# A nanobody interface on the helices of ubiquitin carboxyl-hydrolase

A helical surface that mixes nonpolar and charged side chains poses a double problem: a binder has to cover the nonpolar groups closely while leaving the nearby charges with either water or a suitable partner. This problem was examined for a site on ubiquitin carboxyl-hydrolase, using a ranked series of nanobody variants. All structures were computed, and each effect reflects a structure predictor's scoring of the interface rather than a measurement.

Target sequence: MSDTKRKTGRPSKYSDEMAENICEKIANGRSLRSICAEDGMPTTSTVCKWLIENKEFSEQYARARDKQADYFAEEIIEIADSAEAESAAVAKAKLQIDARKWAASKIAPKKYGDKVEQQITGNLAIQADVKLSDLFLSDEE

Starting nanobody: QLQLVESGGGLVQAGGSMRLSCAASRNIILYIMGWHRQAPGKQRELVAKIFLSATLYADSVKGRFTISRDNTKNTVYLQMNSLKVEDTAVYYCAARDLNTREDYWGQGTQVTVSS

In silico complex, binder last:
Amino acid sequence: MSDTKRKTGRPSKYSDEMAENICEKIANGRSLRSICAEDGMPTTSTVCKWLIENKEFSEQYARARDKQADYFAEEIIEIADSAEAESAAVAKAKLQIDARKWAASKIAPKKYGDKVEQQITGNLAIQADVKLSDLFLSDEE
Amino acid sequence: QLQLVESGGGLVQAGGSMRLSCAASRNIILYIMGWHRQAPGKQRELVAKIFLSATLYADSVKGRFTISRDNTKNTVYLQMNSLKVEDTAVYYCAARDLNTREDYWGQGTQVTVSS
Repeated sequence: MSDTKRKTGRPSKYSDEMAENICEKIANGRSLRSICAEDGMPTTSTVCKWLIENKEFSEQYARARDKQADYFAEEIIEIADSAEAESAAVAKAKLQIDARKWAASKIAPKKYGDKVEQQITGNLAIQADVKLSDLFLSDEE
Repeated sequence: QLQLVESGGGLVQAGGSMRLSCAASRNIILYIMGWHRQAPGKQRELVAKIFLSATLYADSVKGRFTISRDNTKNTVYLQMNSLKVEDTAVYYCAARDLNTREDYWGQGTQVTVSS
């Protein structure tokens, strides 16, 4: 078998080190889009391609996403507990909480995806769902 | 549970085109969607996958087949052009939950390419 030398420069080639780095950031609540915007990171399209080509990465990513749902659930409590008792602060906290509840319910439906998901289906939730979907797809060619 | 229903199969002459559709019972944004096929006496093989903007094709269909999706309709499509007799198979829509890794399959739709 021929050996393939690693090329320096932009990370377009899959590696275990890059996979671990991405999955760690996912687990800590980062969106894939924000991770891929950092210097030295692959594009969103490249990561999506790795997800469909590489079974090991897809499995690792799934575990990281499960942890991300747990991170959002804990973060909801912190946002609620730290919100100031003023109407603007409460409104902001509610938007943040509702967005995170929606995300967790889609990522880990067995843990977080019961009747609460149906309560989020107002104008805001519909807009957020379309926006999130568009953001993930906006990096398409 | 996610349910997948294929449609659009049938008989077509070699060189022709056909589009398959796969309607999903819920939102598919977080699923890796794909098409597989199984010819008589052969093992099921991957045809194409799609996740967000990323696509992957089997070498035997590159340039002839295009996978696409419409998330607002929870539907995945397979546009098949320049069809060959060897494309004759039952075509299955498949979904893999990105997070749980569970696989879901449709019942399949027959595509027959006559010479």

Residues are numbered sequentially along each chain, not by an antibody scheme, and every swap was made in the binder. In the starting model, the binder's CDR2 lay against the target helix running through S45, C48 and I52, while CDR3 reached target S58, Y61 and I107. Each trial was built on, and compared with, the best design so far, called the current lead.

## The flanks of CDR2 and CDR3

In trial 1, S53->D left predicted binding about the same. Aspartate hydrogen-bonded to target S45 just as serine had. Elsewhere, binder A54 and T100 picked up contacts with target I52 and P109, while binder R101 lost its hydrogen bond to target S58. The swap was not kept.

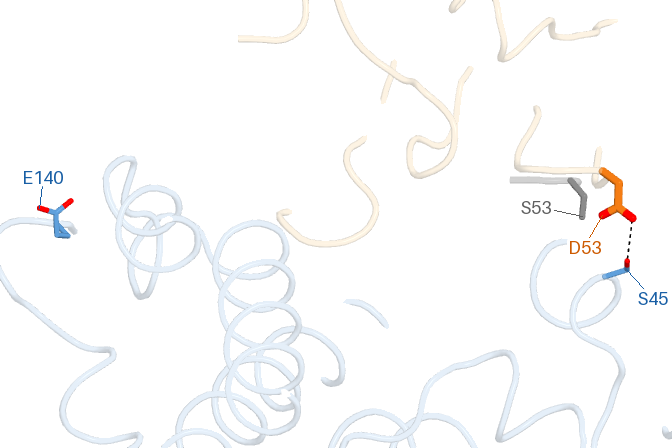
S53->D beside target S45 and E140, with the old side chain gray, the new one orange and target residues blue. Here and below, any dashes link polar atoms that lie close in one sampled model; some don't hold up in repeat predictions, and the text doesn't count them.

Trial 2, L56->A, scored below the current lead. The leucine had rested against target I52 and E53, and the variant could not be placed reliably. A methyl group was probably too short to cover that surface.

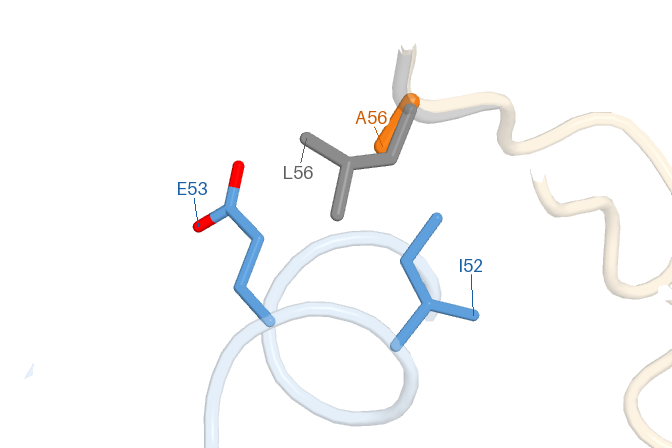
L56->A, laid onto the earlier pose, with target I52 and E53.

E102->Y, in trial 3, was predicted to impair binding. This CDR3 glutamate had made no consistent contact with the target, and the variant's position was uncertain, so the contacts did not explain the loss.

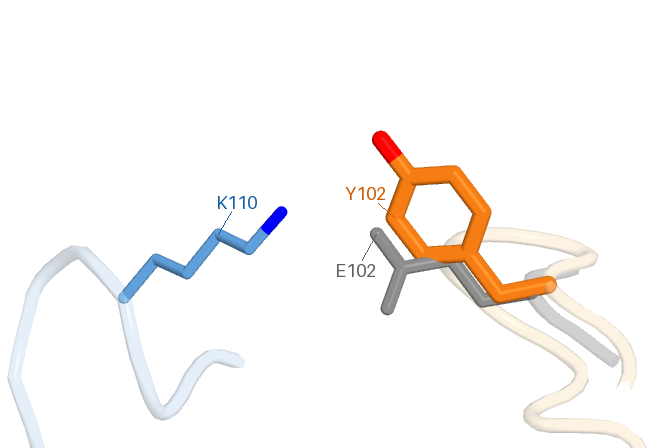
E102->Y, laid onto the earlier pose, with target K110.

With L98->V in trial 4, predicted binding was much stronger, and the variant became the current lead. Valine met the same target residues as leucine, L51 and Y61, but the binder shifted and its T100 came against target P109. The shorter, β-branched side chain may have let CDR3 settle more favorably while keeping a nonpolar contact.

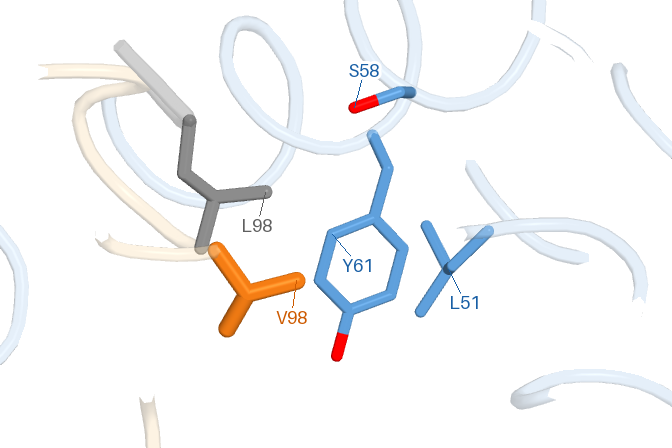
L98->V among target L51, S58 and Y61.

## The patch around target C48 and I52, and its neighbors

Trial 5, K49->Y/A54->D, scored far below the current lead and gave no dependable binding geometry. Binder K49 had donated a hydrogen bond to the backbone of target I52, and binder A54 had fitted against target C48, K49 and I52. Tyrosine may have missed that bond, or aspartate may have buried a charge, but the two effects were not separated.

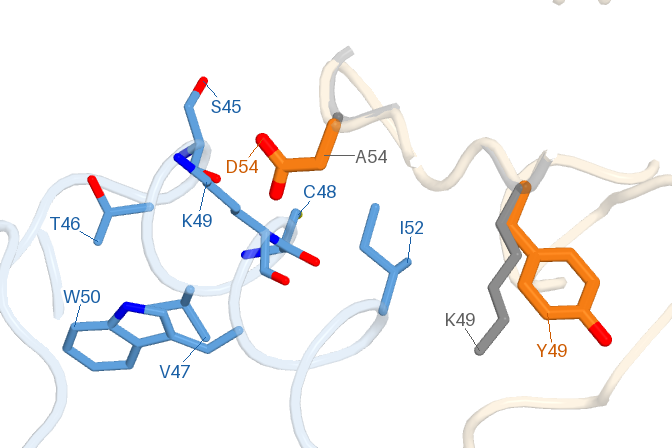
K49->Y/A54->D, laid onto the earlier pose, with target residues including C48, K49 and I52.

In trial 6, L56->V/T100->L was predicted to impair binding severely. Binder L56 had covered target I52 and E53, and binder T100 had touched target P109; the new side chains could not be located with confidence. A loss of reach at position 56 would agree with the alanine result, although the bulkier residue at 100 could also have been responsible.

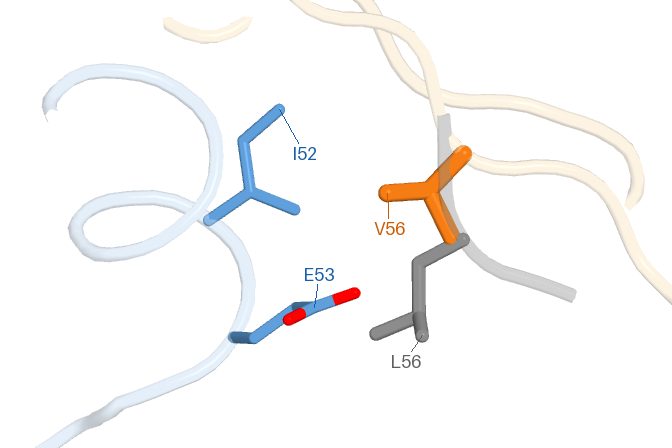
L56->V next to target I52 and E53.

F51->Y/N99->M, in trial 7, made predicted binding much weaker and left the pose unresolved. Binder F51 had sat on target C48, L51 and I52, a nonpolar patch where an added hydroxyl might find no partner. Binder N99 had lain against target R65 and I107, and methionine removed its polar amide. Either swap could have caused the drop.

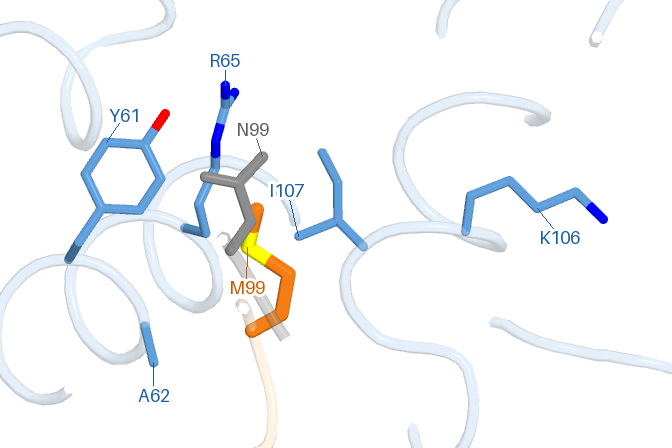
N99->M with target Y61, A62, R65, K106 and I107.

Trial 8 combined N27->K/L56->M and scored below the current lead. Position 27, in CDR1, had no lasting contact before or after. Methionine kept leucine's contacts with target I52 and E53, though the pose moved. Its flexible chain may have fitted less snugly, but an indirect effect of the lysine could not be excluded.

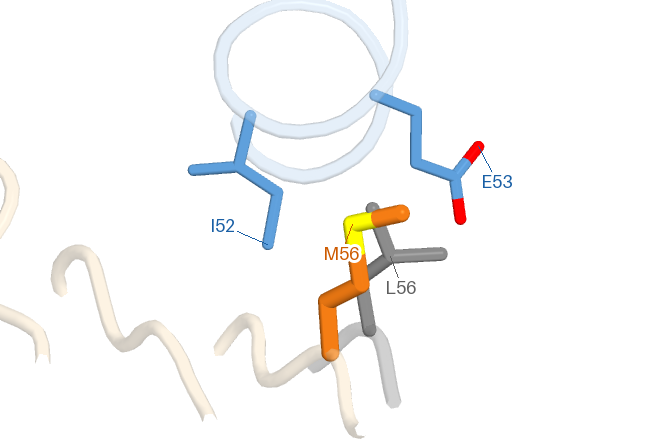
L56->M next to target I52 and E53.

For L52->E/R101->G, in trial 9, predicted binding was weaker. Glutamate still touched target C48, as leucine had. Binder R101 had hydrogen-bonded to target S58, paired with the charge of E59 and leaned on A62, whereas glycine only grazed A62. In the shifted pose, binder K49 gained packing against target I52, but binder S53 lost its bond to target S45 and binder V98 left target L51. Removing the arginine was a plausible cause, though it was not tested alone.

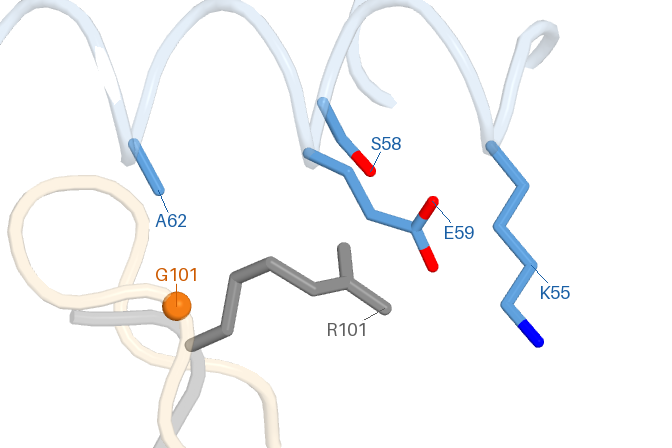
R101->G with target K55, S58, E59 and A62.

Trial 10, A54->W, scored far below the current lead. Alanine had nestled against target C48, K49 and I52, and no convincing complex emerged with tryptophan. The likely reason was a lack of room for an indole ring so close to the helix.

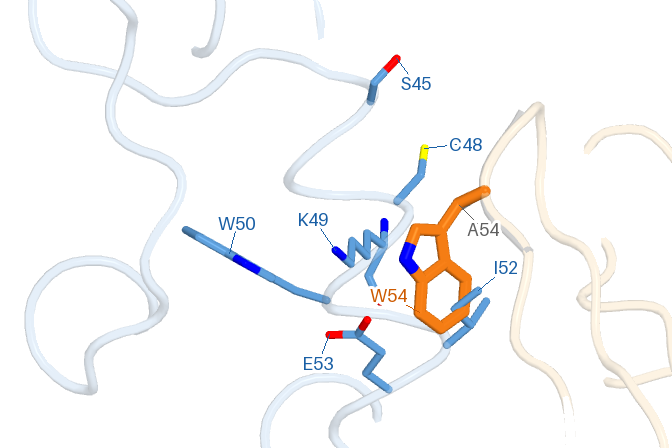
A54->W, laid onto the earlier pose, with target residues including C48, K49 and I52.

## CDR3, CDR1 and the CDR2 turn

In trial 11, R96->W/R101->G was predicted to impair binding greatly, and the variant's placement was unreliable. Binder R96 had made no regular contact, while glycine again removed the side chain that engaged target S58, E59 and A62. Both variants lacking R101 thus scored lower, which suggested a role for it, although each carried a second swap.

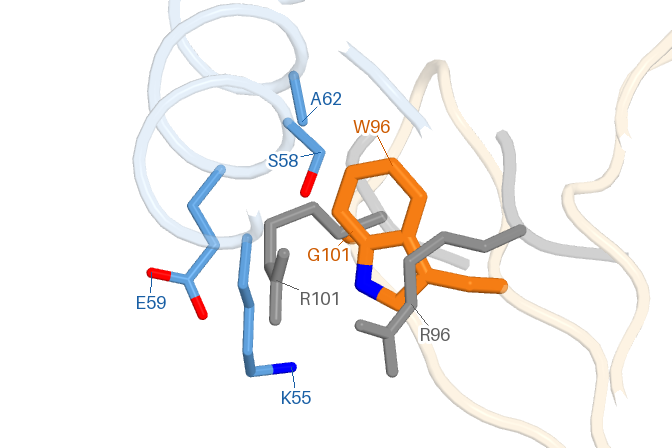
R96->W/R101->G with target K55, S58, E59 and A62.

I29->L/E102->D, in trial 12, scored about level with the current lead and was not retained. Neither residue at position 29 engaged the target consistently, and shortening binder E102 removed only a glancing contact with target K110. Both swaps preserved side-chain character outside the main interface, which probably explained the tolerance.

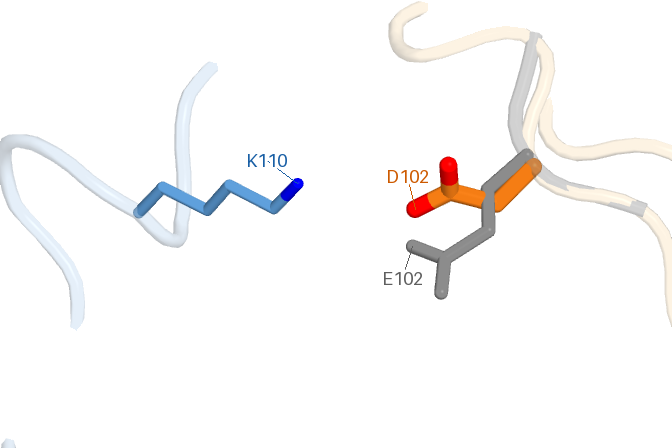
E102->D near target K110.

Trial 13, L30->D/S53->D, scored far above the current lead and replaced it. Binder L30 had lacked a stable partner, but D30 formed a salt bridge with target R65. Binder D53 kept the hydrogen bond to target S45 and also packed against it. The pose shifted, bringing binder I32, H36 and A94 against target F136, while binder V98 and R101 lost packing on target L51 and S58, respectively. Since S53->D had been neutral in trial 1, the salt bridge was the likelier source of the gain, but L30->D was never tested alone.

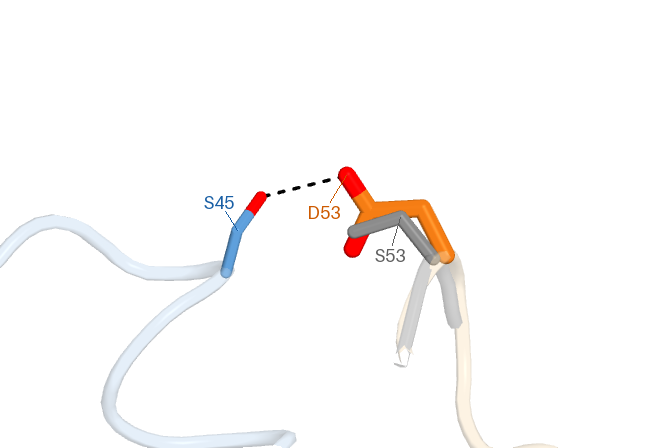
S53->D beside target S45, with the old binder laid onto the new pose.

L52->V, in trial 14, was predicted to improve binding and was carried forward. Valine touched target C48 as leucine had, and binder I32 lost its contact with target F136. These contacts did not account for the gain, although a compact nonpolar group may have suited the turn better.

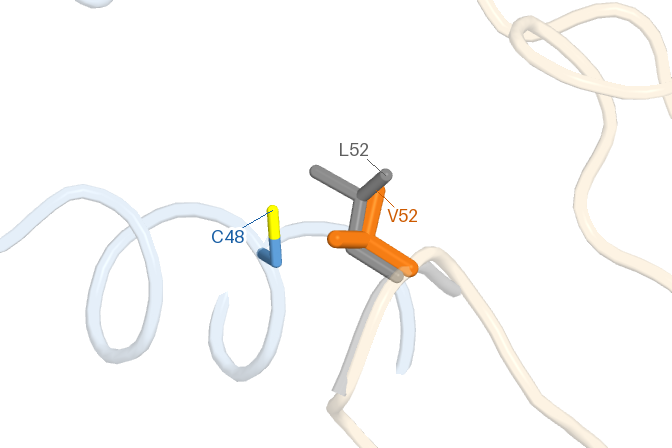
L52->V beside target C48.

With D53->R/A95->V in trial 15, predicted binding was much weaker, and the current lead stood. Arginine gave up aspartate's hydrogen bond and packing with target S45. Valine merely brushed target F136, where alanine had made no persistent contact. A long cation may have been a poor match for a spot that accepted serine and aspartate, but the valine could have contributed too.

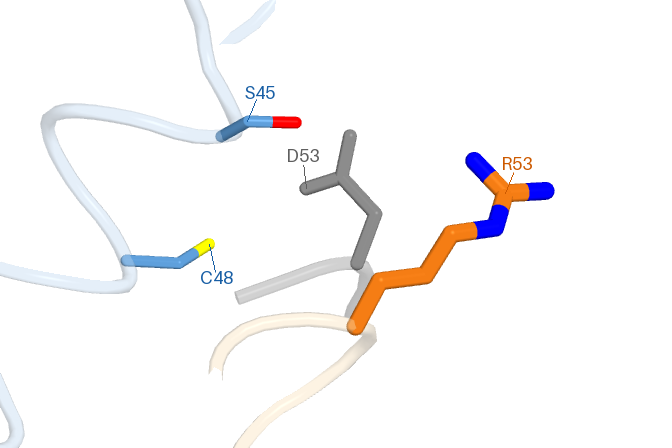
D53->R with target S45 and C48.

## The interface as a whole

The best design came from trial 14 and carried L30->D/L52->V/S53->D/L98->V. It scored far above the start, and its interface was predicted with confidence.

Final nanobody: QLQLVESGGGLVQAGGSMRLSCAASRNIIDYIMGWHRQAPGKQRELVAKIFVDATLYADSVKGRFTISRDNTKNTVYLQMNSLKVEDTAVYYCAARDVNTREDYWGQGTQVTVSS

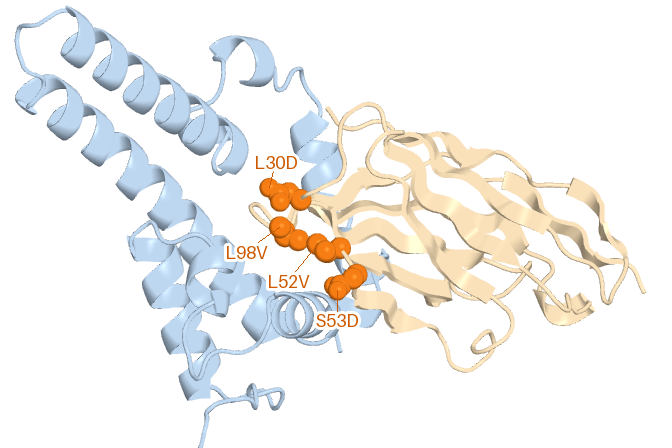
The final complex, with the target pale blue, the binder pale orange and the side chains that differ from the start as orange spheres.

The predictions favored a closely fitted nonpolar center. Binder I32, F51, V52 and a small A54 covered the target patch of C48, L51 and I52, with binder L56 alongside on target E53. Valine was preferred to leucine at binder positions 52 and 98, although V98 held no steady contact in the final model. A second patch gathered binder H36, A94, R96, D103 and W105 around target F136.

Around this center, the favored design offered matched polar partners: an acid at binder position 30 and an amide at 99 for target R65, a short hydrogen-bonding residue at 53 for target S45, lysine at 49 for the backbone of target I52, and arginine at 101 for target S58 and E59. Single swaps argued against great bulk at binder position 54, truncation at 56 and tyrosine at 102. Less directly, paired swaps argued against charge at 54, tyrosine at 49 or 51, arginine at 53 and removal of the arginine at 101.